Nanobody mutations at a site on aspartate 1-decarboxylase

This site on aspartate 1-decarboxylase asks a binder to cover exposed phenylalanines while also satisfying the polar backbone of a strand and its trailing loop, with charged side chains close by. Every statement about binding here, like every structure, comes from computation and not from experiment.

Target sequence: MLMNMLRSLLKSKIHRATVTGGDVNYIGSITIDKKLMDLVDLWSGEEVLVVDNTNGERLVTYAIEGEENSGVIFMNGAAAHKIKKGDSITIIAFAQSETRIKSKVILVGKDNKFVNFLGE

Starting nanobody: QVQLQESGGGLVQAGGSLRLSCAASGTIFRGSQMGWYRQAPGKEREFVAAIKRSGNIAYADSVKGRFTISRDNAKNTVYLQMNSLKPEDTAVYYCAVTEQPPGTDILTYYWGQGTQVTVSS

Here is the predicted structure of the unmutated complex.
């Protein structure tokens, strides 16, 4: 039964990050610098859509924490077949909500350092 | 055009505190980010802190826990409360307003003239 409409809403976005490596033999996930995860309210284990701005591929995986302030963005497992070191990617998480939420969206730059919050 | 006026810099002993202020005139965009950057002699300008009108905040690691950024949207003013100051915080501090056209990741920065902060040991 629907009381209010439950919507899948943008919650977290890391825009134009650069992939720093990958290994097809690791357990599937994406390793993300913890500083970036904290800035966008993304938790370890959270489902993410990864969009490759370089080659147009997109896939779903889950985030795990990388070393804080390292700039790491590492493709673990099967995702490494499609998304390669040096690619520009966007990492997106959604939340289910009956009401509007405030998303946290960041642009990153050289070495995957924070540049700016995007959006409102 | 946005014009920015910083104030609150000065000389302080290590362990002391300062509060920087920056008033913006001219442009007040819903999505604007206000922030602080600093430049020590011989170094590149570095990010210190940023705040969105929405309340999203980011800090450089070197200042987290010691500095607090805040914003008065009615006065278009951003503040930087700097506590537990260290000699390595010595720099010219610049206020910035960043504008982002909706739907893009293109950024335009407007800079203040800077205010000197000197922390003596």
């Amino acid at each position: 039964m629907l009381m209010n409409m439950l919507r899948s809403l943008l919650k977290s976005k890391i825009h134009r990050a650069t992939v720093t490596g990958g290994d097809v033999n690791y357990i599937g996930s994406i390793t993300i610098d913890k500083k970036l995860m904290d800035l966008v309210d993304l938790w370890s284990g959270e489902e993410v859509l990864v969009v490759d701005n370089t080659n147009g591929e997109r896939l779903v995986t889950y985030a795990i924490e990388g070393e804080e302030n390292s700039g790491v963005i590492f493709m673990n497992g099967a995702a490494a077949h499609k998304i390669k070191k040096g690619d520009s990617i966007t990492i997106i998480a959604f939340a289910q909500s009956e009401t509007r939420i405030k998303s946290k969206v960041i642009l990153v730059g050289k070495d995957n350092k924070f540049v700016n919050f995007l959006g409102e | 055009q946005v014009q920015l006026q910083e104030s609150g810099g000065g000389l302080v002993q290590a362990g002391g505190s300062l509060r920087l202020s920056c008033a913006a005139s001219g442009t007040i965009f819903r999505g604007s980010q206000m922030g602080w950057y600093r430049q020590a002699p011989g170094k590149e300008r570095e990010f210190v802190a940023a705040i969105k009108r929405s309340g999203n905040i980011a800090y450089a690691d070197s200042v987290k826990g010691r500095f607090t950024i805040s914003r008065d949207n009615a006065k278009n003013t951003v503040y930087l409360q700097m506590n537990s100051l260290k000699p390595e915080d010595t720099a010219v501090y610049y206020c910035a307003v960043t504008e982002q056209p909706p739907g893009t990741d293109i950024l335009t920065y407007y800079w203040g003239q800077g205010t000197q902060v000197t922390v003596s040991s």

Residues are numbered sequentially along each chain, not by an antibody scheme. In the starting model, binder F47, K52, N56 and A58 cover target F114 and F117, while binder Q33, T98 and L107 surround target N116. Salt bridges join binder R30, D61 and D105 to target E120, K35 and R16, respectively. All mutations are in the binder, and each mutant is compared with the parent sequence, the best design up to that point.

G31V/A58V comes out far behind in the prediction. In the parent sequence, G31 in CDR1 only grazes target G119, while A58 in CDR2 sits against target F114 and F117. The mutant has no reliable pose. A branched valine may crowd the two rings, but the effects of the mutations cannot be separated.

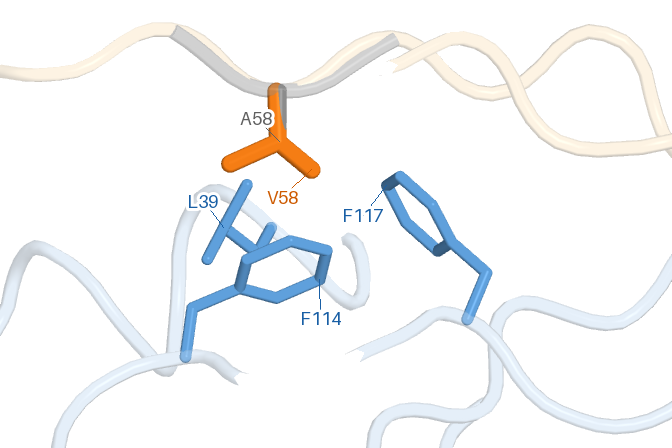
A58V laid onto the parent's pose, with the old side chain in gray, the new one in orange, and target L39, F114 and F117 in blue. Here and below, any dashes link polar atoms that lie close in one sampled model; some don't hold up in repeat predictions, and the text doesn't count them.

With I57L/Q100V, predicted affinity falls. Either side chain at CDR2 position 57 just brushes target L39 and F117. In CDR3, valine keeps the glutamine's contact with target L118 but cannot make its hydrogen bond to the backbone of target G119. That loss may contribute, though contacts elsewhere are both gained and lost.

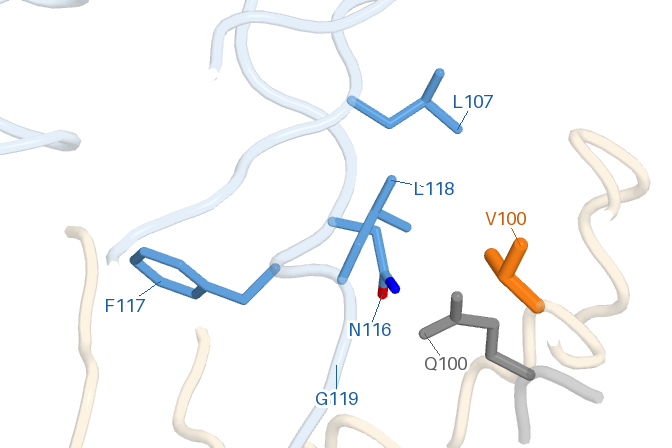
Q100V beside target L107 and N116 through G119.

I57F/T98S is strongly disfavored by the calculation. It enlarges the peripheral I57 and removes a methyl group from T98, which rests on target N116 from CDR3. No dependable complex emerges, so the contacts do not explain the drop.

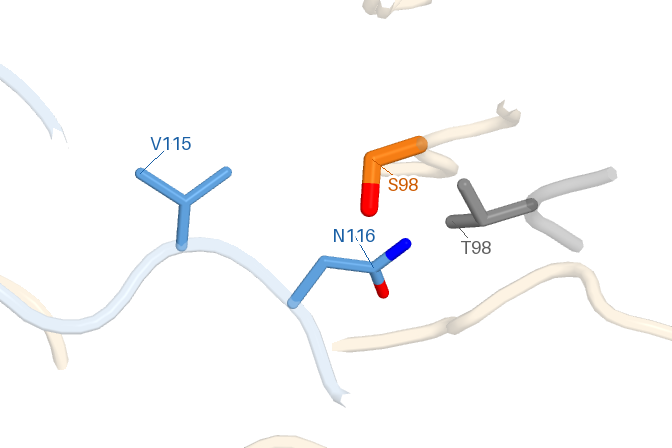
T98S beside target V115 and N116.

For N56R/I57T, the modelled interaction gets much weaker. Binder N56 lies against target F117 in the parent sequence, and the mutant cannot be placed with confidence. Arginine would bring positive charge near target K102 and K104, so repulsion is plausible, although I57T may also contribute.

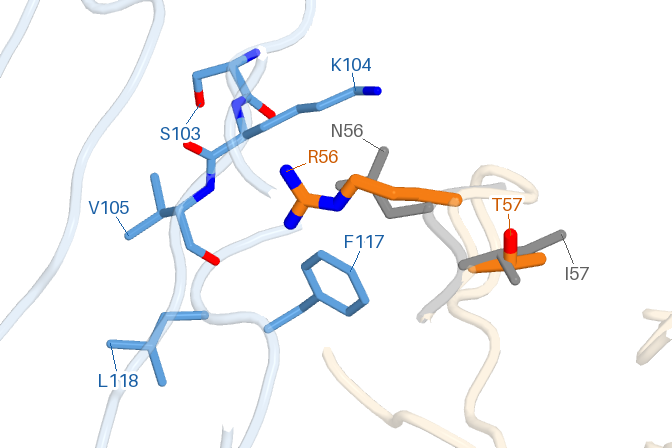
N56R/I57T on the parent's pose, near target K104, F117 and L118.

A58K alone gives a far lower predicted affinity. A methyl group tucked against target F114 and F117 becomes a long, charged side chain, and no convincing binding mode remains. This aromatic patch probably has little room for lysine and nothing to compensate for burying its charge.

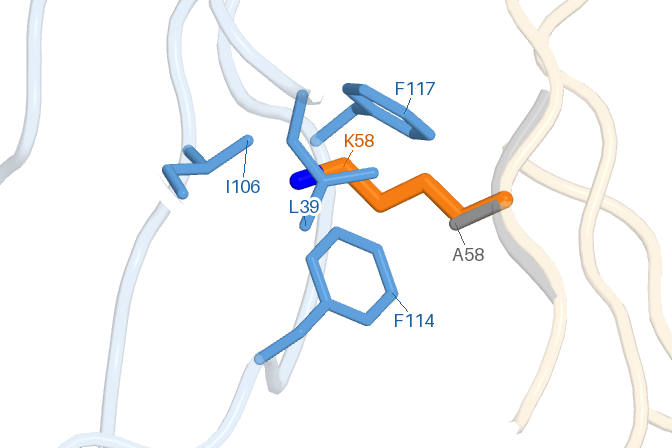
A58K on the parent's pose, among target L39, I106, F114 and F117.

With I57Y/Y109T, predicted affinity falls sharply. Both positions lie at the fringe of the interface, with Y109 in CDR3 only skimming target V115 and N116. The mutant's placement is uncertain, and such light contacts do not account for so large a change.

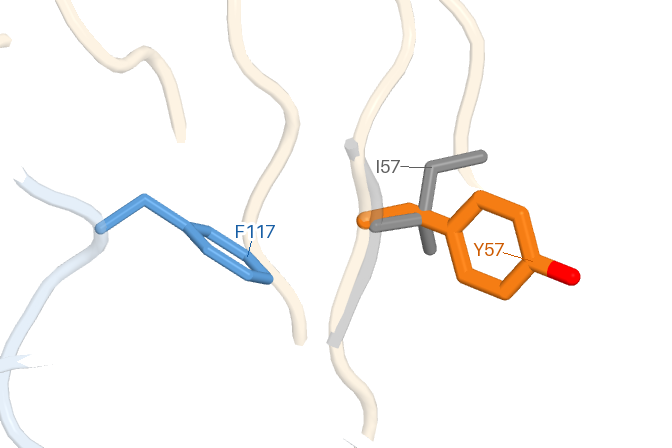
I57Y on the parent's pose, next to target F117.

G31N/S54N comes out ahead in the prediction and becomes the parent sequence. Position 31 stays marginal, near target G119 and E120. In CDR2, S54 scarcely reaches target K102 and E120, whereas N54 packs against both, hydrogen-bonds to the E120 backbone and bonds to K102 through its own backbone. The longer amide seems to span a gap that serine leaves, though neither mutation is tested alone.

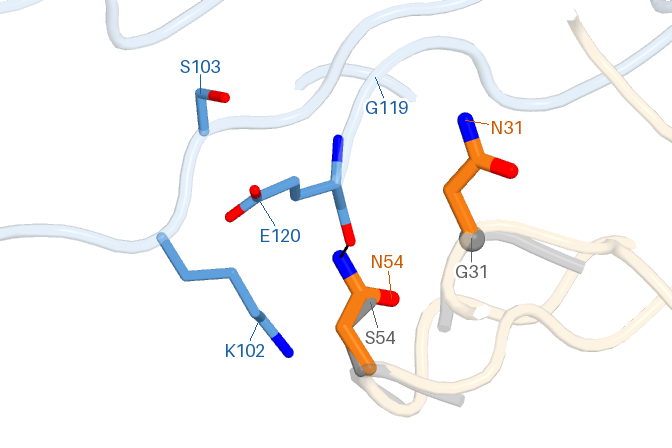
S54N and G31N with target K102, S103, G119 and E120.

K52R is disfavored by the calculation. The CDR2 lysine lies on target F117 and donates a hydrogen bond to the backbone of target G119. Arginine contacts target F117 and L118 and bonds to the F117 backbone instead, while binder N54 loses its bond to target E120. With these neighbors, the larger group appears to disturb the bonding along the target's tail.

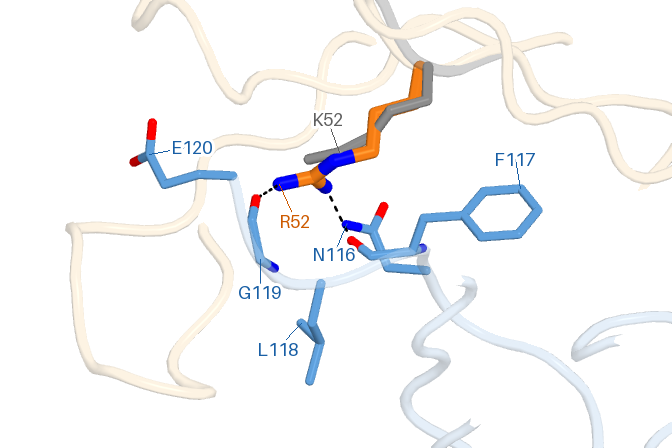
K52R alongside target N116 through E120.

For K52R/N56D, predicted affinity rises, and both mutations are carried forward. Binder D56 replaces the asparagine's hydrogen bond to target K102 with a salt bridge and still rests on target F117. Binder R52 now bonds to the backbone of target L118 and G119, although N54 gives up its backbone bond to target K102. Since K52R alone is disfavored, N56D makes the difference in this pairing, probably by matching the local positive charge. Whether it needs the arginine is untested.

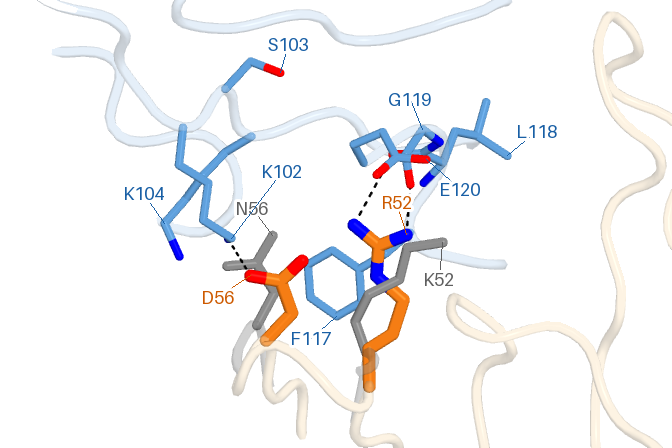
K52R/N56D with target K102, K104 and F117 through E120.

I57Y leaves predicted affinity essentially unchanged and is not kept. Like isoleucine, tyrosine makes only glancing contact with target L39 and F117, and a new bond from binder Q33 to the backbone of target V115 brings no evident gain. This tolerance casts suspicion on Y109T in the earlier I57Y/Y109T mutant, although the parent sequence has since changed.

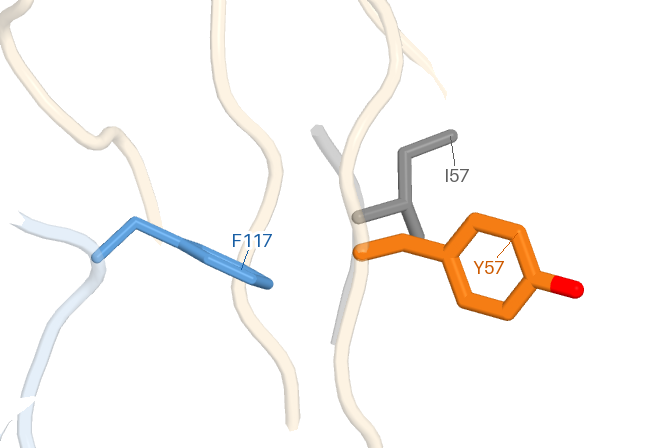
I57Y next to target F117.

R52K/D56R makes the modelled interaction much weaker. It restores the original lysine and reverses the charge that pairs with target K102, leaving no trustworthy pose. Lysine at 52 is compatible with earlier complexes, and both mutants carrying R56 fall far behind, which suggests that the target's lysines repel a cation here.

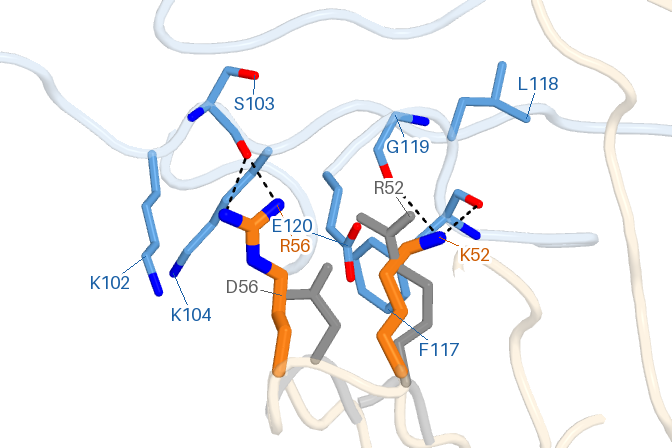
R52K/D56R with target K102, K104 and F117 through E120.

Q33F/Y59M is heavily disfavored by the calculation. In the parent sequence, Q33 in CDR1 hydrogen-bonds to target N116 and the backbone of target F117, which phenylalanine cannot do. Y59 in CDR2 bonds to target K35 through its backbone, which methionine could in principle preserve. Q33F is therefore the likelier cause, but there is no reliable mutant structure to check.

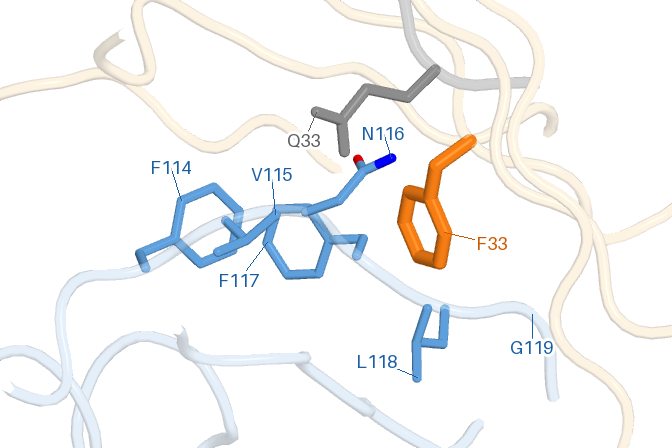
Q33F facing target F114 through G119.

Predicted affinity is lower for N54Y/I57M. Tyrosine loses the asparagine's bond to the backbone of target E120 and hardly meets target K102, while methionine remains as peripheral as isoleucine. The contacts suggest that position 54 suits a compact amide better than a ring.

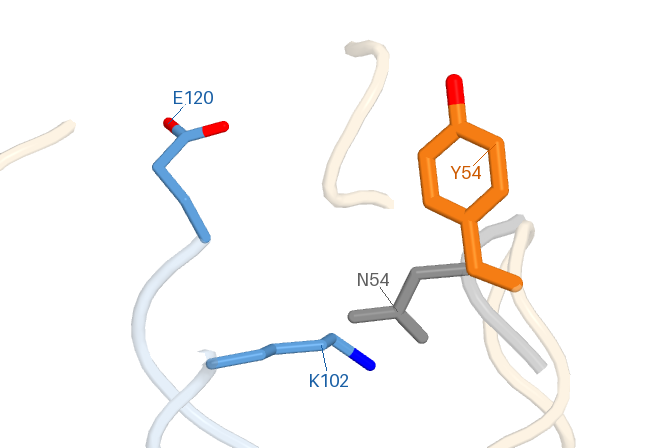
N54Y with target K102 and E120.

D105S/Y109S comes out far behind in the prediction. In the parent sequence, D105 in CDR3 hydrogen-bonds to target H15 and forms a salt bridge with target R16, while binder Y109 just grazes target V115. The mutant has no well-defined pose. Losing the charge pair is a plausible cause, but both mutants that shrink Y109 fare badly, so that ring may matter too, perhaps by supporting the loop.

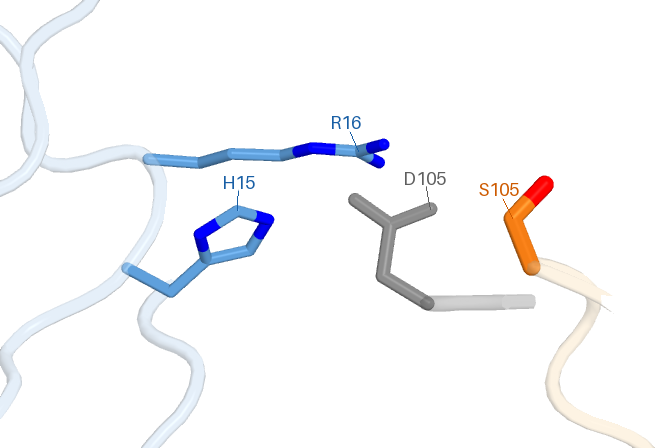
D105S with target H15 and R16.

With T98S alone, the modelled interaction gets stronger, and the mutation is kept. Threonine only packs against target N116, whereas serine hydrogen-bonds to it, and binder Q33 gains a bond to the backbone of target V115. Removing the methyl may free the hydroxyl to turn toward its partner. The earlier drop with I57F/T98S thus probably reflects I57F or the different parent sequence.

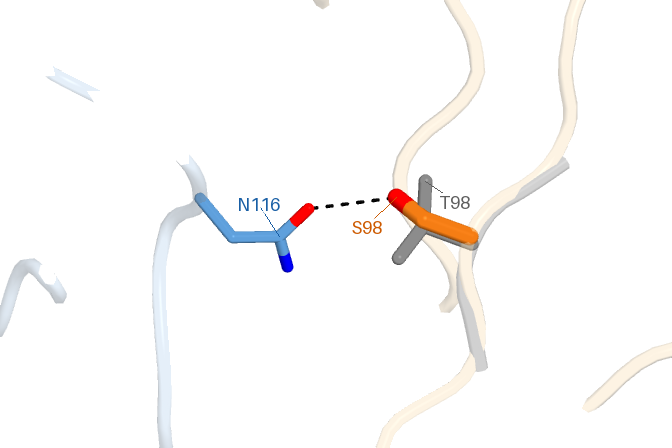
T98S beside target N116.

The best design overall is G31N/K52R/S54N/N56D/T98S. It comes out far ahead of the starting nanobody in the prediction, with moderate confidence in its modelled interface.

Final sequence: QVQLQESGGGLVQAGGSLRLSCAASGTIFRNSQMGWYRQAPGKEREFVAAIRRNGDIAYADSVKGRFTISRDNAKNTVYLQMNSLKPEDTAVYYCAVSEQPPGTDILTYYWGQGTQVTVSS

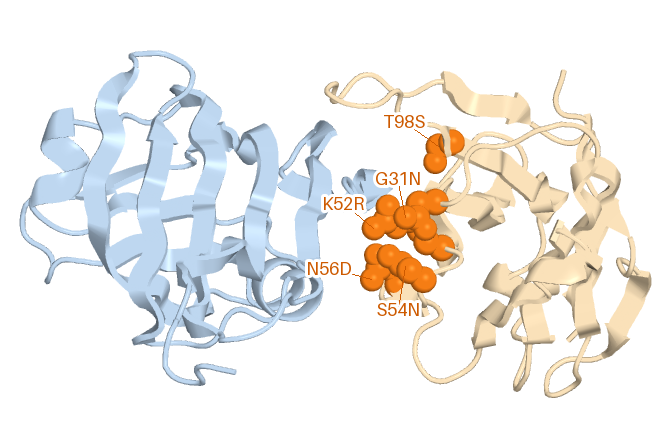
The final complex, with the target in pale blue, the binder in pale orange and side chains that differ from the start as orange spheres.

The predictions favor a binder that covers target F114 and F117 with F47 and a small A58, and lines the adjoining strand and tail with hydrogen-bonding side chains. Binder Q33 and a small hydroxyl at 98 engage target N116, binder R52 and Q100 reach the backbone of target G119, and a compact amide at 54 reaches that of target E120. Acidic residues suit the basic flanks, with binder D56 pairing with target K102 and K104 in the final model, and binder D105 with target R16. Arginine at 52 is favored only in the company of D56.

The calculation argues against positive charge at binder position 56 and larger side chains at 58. Less firmly, because the evidence comes from paired mutations, it argues against hydrophobic or aromatic replacements for the amides at 33, 54 and 100, and against trimming D105 or Y109. Position 57 lies at the edge of the interface, and no mutant that changes it raises predicted affinity.